# Design review: a minibinder for D-aminoacyl-tRNA deacylase

The starting design is a 78-residue, strand-rich minibinder that lies along exposed strands of its target, D-aminoacyl-tRNA deacylase. All structures and binding effects here are model predictions, and experiments might show otherwise.

Target sequence: MRAVLQRVTKASVTVDSEVVGAIEKGICILVGITVNDEAKDIDYIVRKVLNLRIFDDESGKMWKKSVKDLDLEILSVSQFTLHAKTEKGSKPDFHLAMSSQTSKVFYETFLEKLRSAYKPDKIQGS

Starting binder: QNVELYRLRPIPRDDGKTPELILEDPKTGEKIFLVDNATAEVDPNDPDKITKLRLKFEQDGKPYVVDLDIEDLNVFIQ

Predicted complex (target, then binder):
Amino acid sequence: MRAVLQRVTKASVTVDSEVVGAIEKGICILVGITVNDEAKDIDYIVRKVLNLRIFDDESGKMWKKSVKDLDLEILSVSQFTLHAKTEKGSKPDFHLAMSSQTSKVFYETFLEKLRSAYKPDKIQGS
Amino acid sequence: QNVELYRLRPIPRDDGKTPELILEDPKTGEKIFLVDNATAEVDPNDPDKITKLRLKFEQDGKPYVVDLDIEDLNVFIQ
Repeated sequence: MRAVLQRVTKASVTVDSEVVGAIEKGICILVGITVNDEAKDIDYIVRKVLNLRIFDDESGKMWKKSVKDLDLEILSVSQFTLHAKTEKGSKPDFHLAMSSQTSKVFYETFLEKLRSAYKPDKIQGS
Repeated sequence: QNVELYRLRPIPRDDGKTPELILEDPKTGEKIFLVDNATAEVDPNDPDKITKLRLKFEQDGKPYVVDLDIEDLNVFIQ
């Protein structure tokens, strides 16, 4: 399981031309899920996303505050191809492909744990 | 896994199409390709300053568009 975190002043996700999630200041996380991911991987990423000190403090000192410390919003987006490619043409592993249904259940569990550990009103997921 | 700081960098295509967006580790030079359908907008007064990202993909047969307003290219990976 991998998360890419981008700080944003504003973000949104649109599906079939309809906005289904939007946040202001906070982070957008791009979540990659693999067939080998387990519940402990969810718990690890949830803790890291909420507690990483990637924002400035009130004095302008860098890397002092987390998204949770500043009560900021989170937009979560699933099923990106987030695996690093050091060479073009790397083949995906067909044996390890997670089914669409299994990936959805795992991602929904991630969102549920993220909301529970933080605040439901601060989490937008799709 | 540790948190890693990466930078977004556009790579021009030979055919003049929309540049690819990559994440590059400034210490190791490691590259991660985000998606083939990523585009960026720049500040009209500073063409080196990316102010918006648009990511497009399909999921469950539906088109997704993610729009991000950003102030810097620092990206954290976990």

The binder's sixth strand pairs backbone to backbone with the target between T9 and D16, while its last strand pairs with target A3 and L5. Binder L55, F57, V66 and L68 cover a hydrophobic surface formed by target V8, V13, C28, L30 and V77. Below, residues belong to the binder unless marked as the target's.

## 1. N2→I + E20→M + V66→E + F76→Y

In the starting design, V66 rests against target V13 and V77, and F76 contacts target L5, R7, I54 and W63. N2 and E20 have no steady partners.

The predicted effect is negative. Y76 trades those contacts for target R2, while E66 stays against the valines. Burying a carboxylate there is a likely cost, though it is not tested alone.

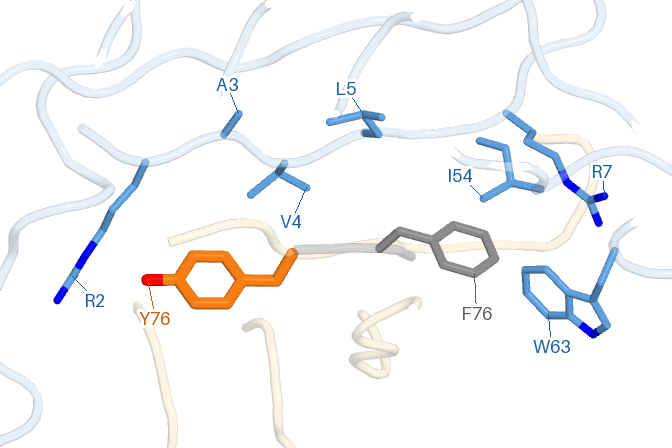
F76→Y, with the old side chain gray, the new one orange and target residues, including R2, L5 and W63, blue. In every panel, a dashed line is a polar contact in that particular model; the description keeps to bonds found in a majority of the models.

## 2. E24→Y + F33→R + P63→I + N74→D

P63 pairs with target D16, F33 grazes target K85, and N74 brushes target Q6, R7 and W63. E24 makes no lasting contact.

The predicted effect is neutral, so the starting design stays. I63 keeps the backbone pairing. D74 forms a salt bridge to target R7 as D72 loses its own, probably an even exchange.

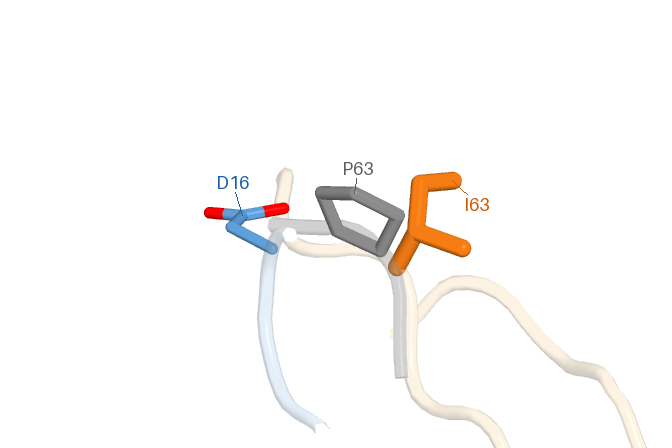
P63→I beside target D16.

## 3. L8→V + E20→K + L23→M + I77→N

I77 lies against target R2 and V4, L23 just reaches target V4, and L8 and E20 are unengaged.

Predicted binding is essentially unchanged. In a shifted pose, M23 settles against target V4, L30 and F80, while N77 loses contact and F76 unpairs from target L5. The gains and losses may cancel.

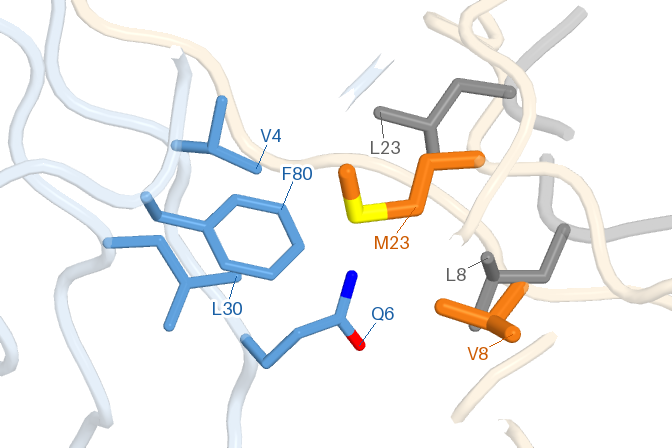
L23→M and L8→V with target V4, Q6, L30 and F80.

## 4. D60→G + P63→L + V65→I + N74→A

D60 hydrogen-bonds to target S100 and forms a salt bridge with target K104. P63 and V65 pair with target D16 and T14, and N74 makes only glancing contacts.

This variant is also neutral in prediction. G60 gives up the polar contacts, suggesting they are dispensable. L63 and I65 preserve the pairing, which runs through main-chain atoms.

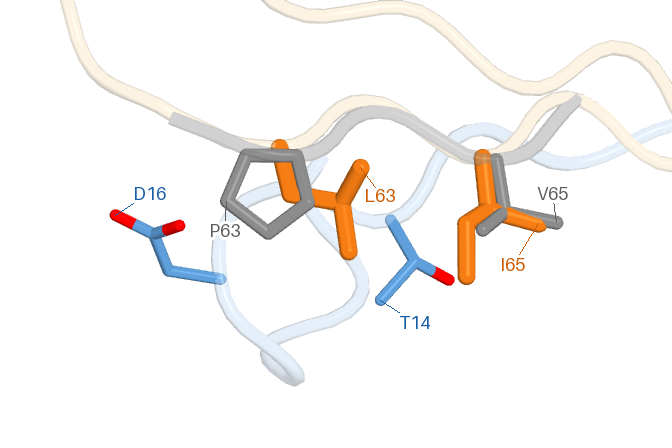
P63→L and V65→I with target T14 and D16.

## 5. N2→D + Q59→M + Y64→S + V66→R

Q59 hydrogen-bonds to target S78, Y64 covers target V15, and V66 covers target V13 and V77. N2 is free.

Together the changes have a negative predicted effect. The pose moves, M59 loses the hydrogen bond, S64 disengages, and R66 meets target V15 instead. Either charge at position 66 has now accompanied a setback, suggesting that this valine patch prefers a nonpolar partner.

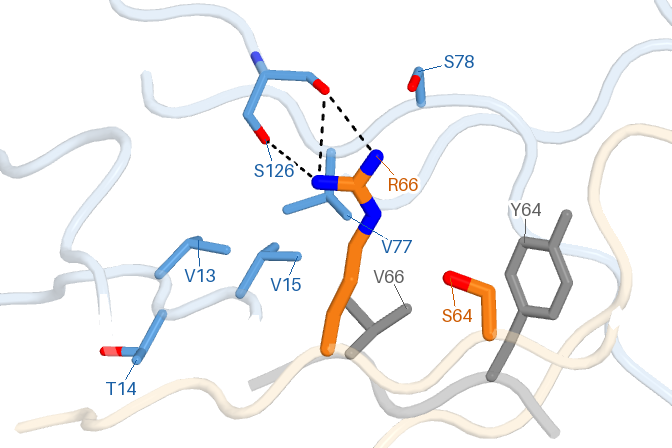
V66→R and Y64→S near target V13, V15 and V77, with the old binder laid onto the new pose.

## 6. Q59→K + V65→I + I70→P + F76→L

Q59 bonds to target S78, V65 pairs with target T14, and I70 touches target Q6. F76 pairs with target L5 and leans on target R7, I54 and W63.

The predicted effect is positive, making this the best design so far. K59 keeps its bond and also reaches target Q79 and the backbone of target S126. I65 and P70 retain their predecessors' contacts, while L76 only skims target R2, A3 and V4.

The last strand realigns, placing I77 in a pocket of target L5, Y44, I45, K48 and L52, and elsewhere K31 pairs with target K85. Removing the phenyl ring may permit this arrangement, but no single change can be credited.

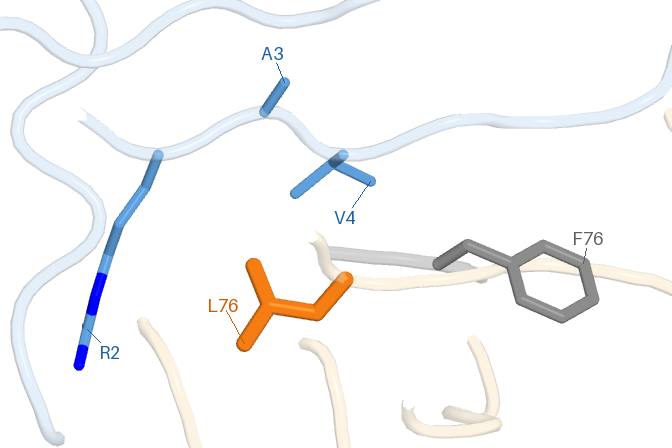
F76→L near target R2, A3 and V4, with the old binder laid onto the new pose.

## 7. V35→A + K62→R

In variant 6, V35 touches target F80 and K62 touches target V15.

Here the predicted effect is negative. R62 adds a salt bridge to target D16, but A35 loses contact, F33 unpairs from target H83, and E20 loses its salt bridge to target K85. Loosening this region plausibly outweighs the new charge pair.

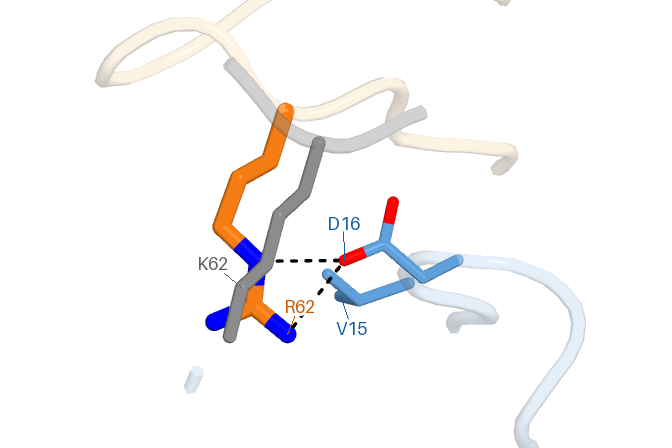
K62→R beside target V15 and D16.

## 8. L8→E + K31→R + E71→L + I77→V

L8 grazes target Q6, K31 pairs with target K85, and I77 fills its pocket. E71 holds target R7 through both backbone pairing and a salt bridge.

The predicted effect is neutral. The backbone bonds at these positions survive, although L71 cannot form the salt bridge and nearby L73 releases target Q6 and R7. V77 misses target L52 but apparently fills enough of the pocket.

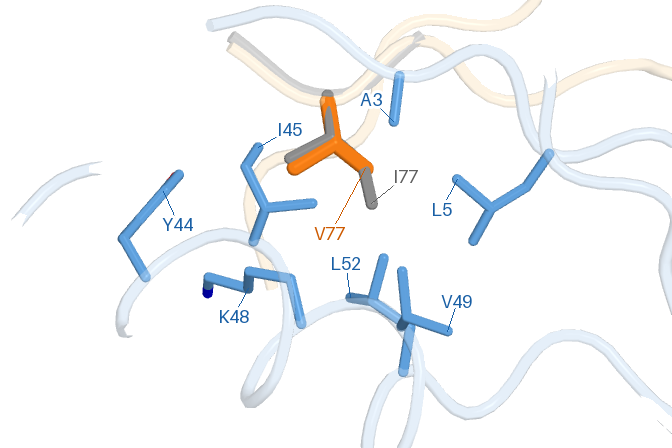
I77→V among target L5, Y44, I45, K48 and L52.

## 9. Q1→G + N74→V

Q1 lightly touches target K48 and L52, and N74 hydrogen-bonds to target Q6.

The pair has a positive predicted effect and is carried forward. G1 only brushes target Y44, and V74 target V4, L5 and Q6, but N2 gains a backbone hydrogen bond to target Y44 and V3 meets target K48. Valine's preference for strands may help, as may a less crowded N-terminus.

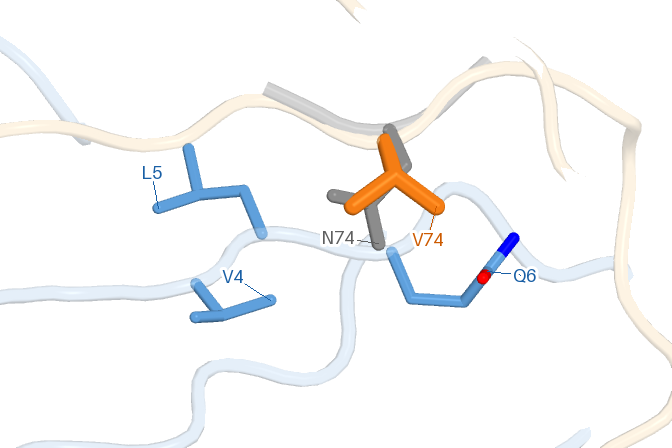
N74→V beside target V4, L5 and Q6.

## 10. Y64→E + D69→V

In variant 9, now the best design so far, Y64 covers target V15 and D69 pairs with target T9 and K10.

The effect on predicted binding is negative. V69 keeps the pairing but drops an additional hydrogen bond to target T9. E64 bonds to target S126 yet lies against target V13 and V15, where a charge is probably less suitable than an aromatic ring.

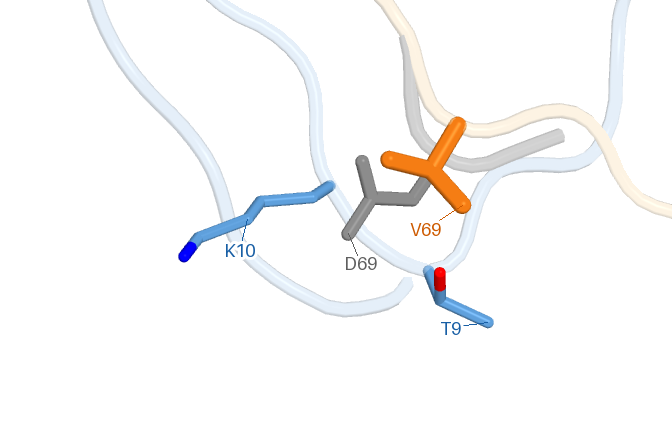
D69→V beside target T9 and K10.

## 11. V3→I + I32→R + V35→N + I77→W

V3 contacts target K48 and L52, I32 contacts target P92 and F94, and V35 pairs with target H83. I77 occupies the pocket.

A negative effect is predicted. I3 keeps its partners, but R32 largely disengages, N35 switches to target D93, and W77 loses target L5 and Y44. Lost hydrophobic contact and an oversized pocket residue could both contribute.

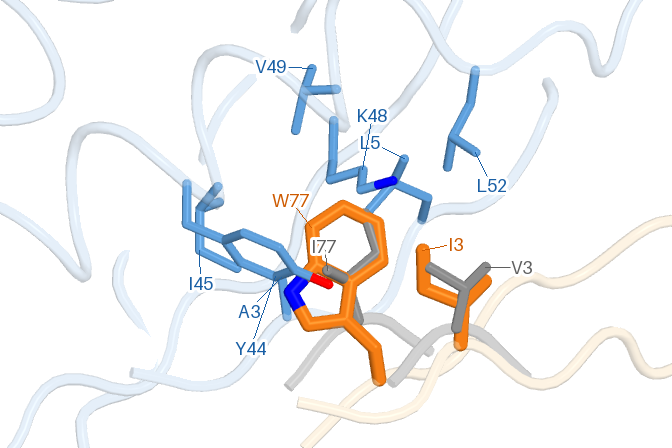
I77→W and V3→I with target A3, I45, K48 and L52.

## 12. F57→I + D69→V

F57 spans target V77 and F80, while D69 pairs with target T9 and K10.

The predicted effect is neutral. I57 retains only target F80, and V69 stays paired. Since D69→V is tolerated here, Y64→E becomes the likelier cause of the setback in variant 10.

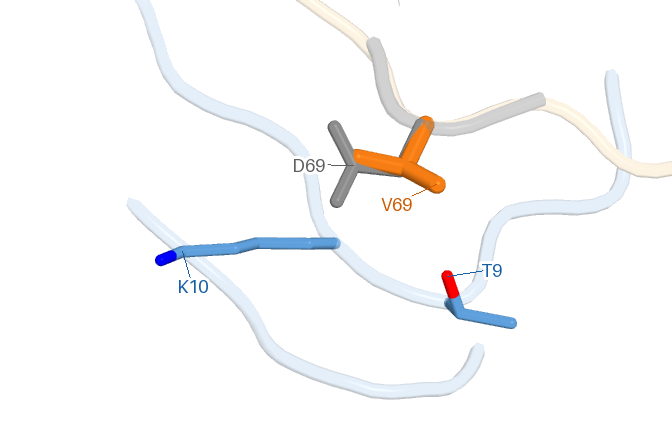
D69→V with target T9 and K10.

## 13. F33→L + D69→L

F33 pairs with target K85 and rests on target E87. D69 lies along target T9 and K10.

Predicted binding holds level. L33 pairs with target H83 instead, taking over from V35, and L69 maintains its strand pairing. Position 69 seems to matter mainly for its backbone.

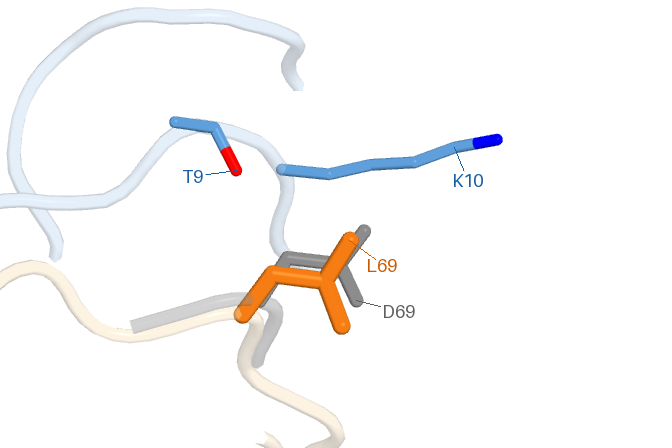
D69→L beside target T9 and K10.

## 14. G1→F + E71→W + L76→F + Q78→F

G1 grazes target Y44, E71 forms a salt bridge with target R7, L76 touches target F94, and Q78 bonds to target R2.

The predicted effect is strongly negative. F1 finds no partner, and W71 loses the salt bridge while reaching target K25 and F55. F76 returns to target L5, I54 and W63, and F78 enters the pocket I77 had filled. This resembles the starting alignment, so the aromatics may favor a poorer strand register.

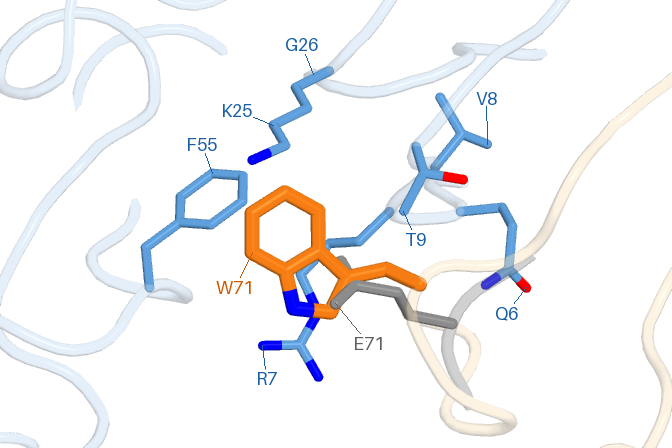
E71→W with target R7, V8, K25 and F55.

## 15. F33→Y + N37→Q + D67→L + V74→L

F33 contacts target K85 and E87, and N37 bonds to the backbone of target T81 and H83. D67 pairs with target S12, and V74 skims target V4 through Q6.

The predicted effect is negative. Y33 adds a hydrogen bond to target E87, L74 sits more firmly on target V4 and Q6, and L67 stays paired. Q37 loses the bond to target H83, but the contacts do not clearly explain the result.

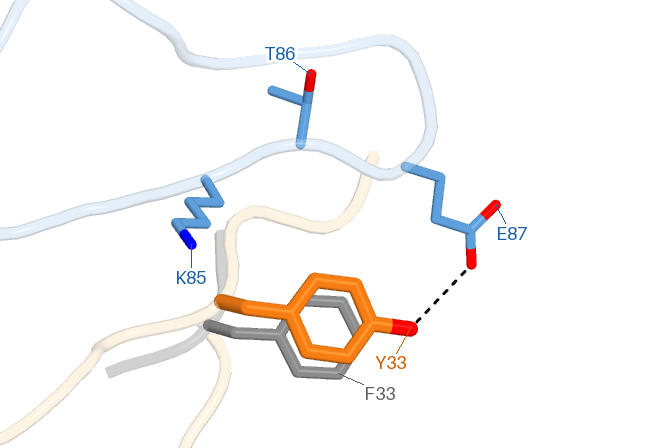
F33→Y near target K85, T86 and E87.

## 16. I77→F + Q78→W

I77 sits in the pocket, and Q78 hydrogen-bonds to target R2.

This pair has a negative predicted effect. F77 stays in the pocket but loses target Y44, and W78 moves to target P92 and F94. The ring may fit less well than isoleucine, or the lost hydrogen bond may matter.

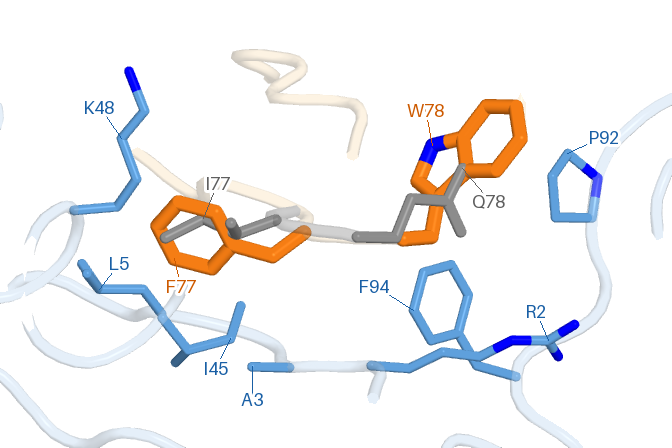
I77→F and Q78→W with target R2, I45, K48, P92 and F94.

## 17. I65→L + I77→L

I65 pairs with target T14, and I77 pairs with target A3 while filling the pocket.

The predicted effect is neutral, and neither change is kept. Both pairings persist, and L77 retains its pocket contacts except target Y44. An aliphatic side chain of similar size appears sufficient.

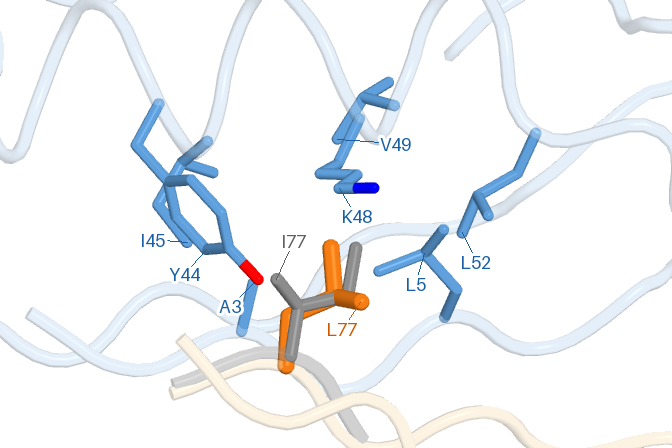
I77→L among target L5, Y44, I45, K48 and L52.

## The final design and what the target favors

Variant 9 is the best overall, carrying Q1→G + Q59→K + V65→I + I70→P + N74→V + F76→L. Its predicted binding is far better than the starting design's, and its interface is modelled with confidence.

Final binder: GNVELYRLRPIPRDDGKTPELILEDPKTGEKIFLVDNATAEVDPNDPDKITKLRLKFEKDGKPYIVDLDPEDLVVLIQ

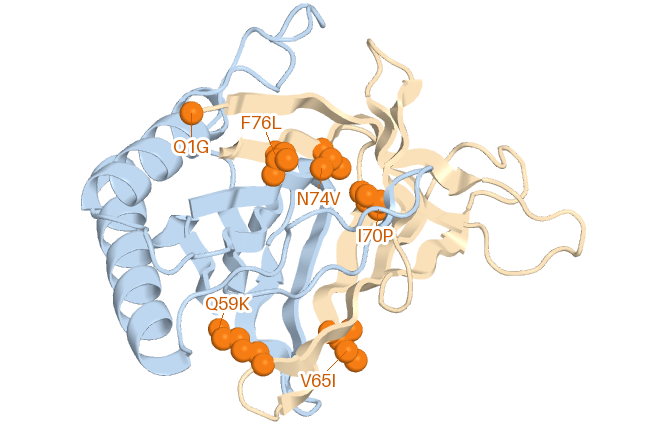
The final complex, with the target pale blue, the binder pale orange and side chains that differ from the start as orange spheres.

The predictions favor extensive backbone pairing: binder positions 63 to 77 run along target D16 to A3, and positions 33 and 35 meet target K85 and H83. Positions 63, 65 and 69 accept aliphatic substitutions that preserve this pairing.

Hydrophobic side chains appear to secure the arrangement. The favored design has L55, F57, Y64, V66 and L68 over the target's nonpolar strand surface, I32 against target P92 and F94, V35 against target H83, and L73 against target I54 and W63. Once position 77 occupies the pocket beside target I45, isoleucine, leucine or valine suits it.

The predictions argue against charge at 64 or 66, small or polar replacements at 35, and aromatics at 76 to 78, although these lessons all come from combined changes. An extra salt bridge or hydrogen bond is unlikely to make up for disturbed strand pairing or lost hydrophobic cover.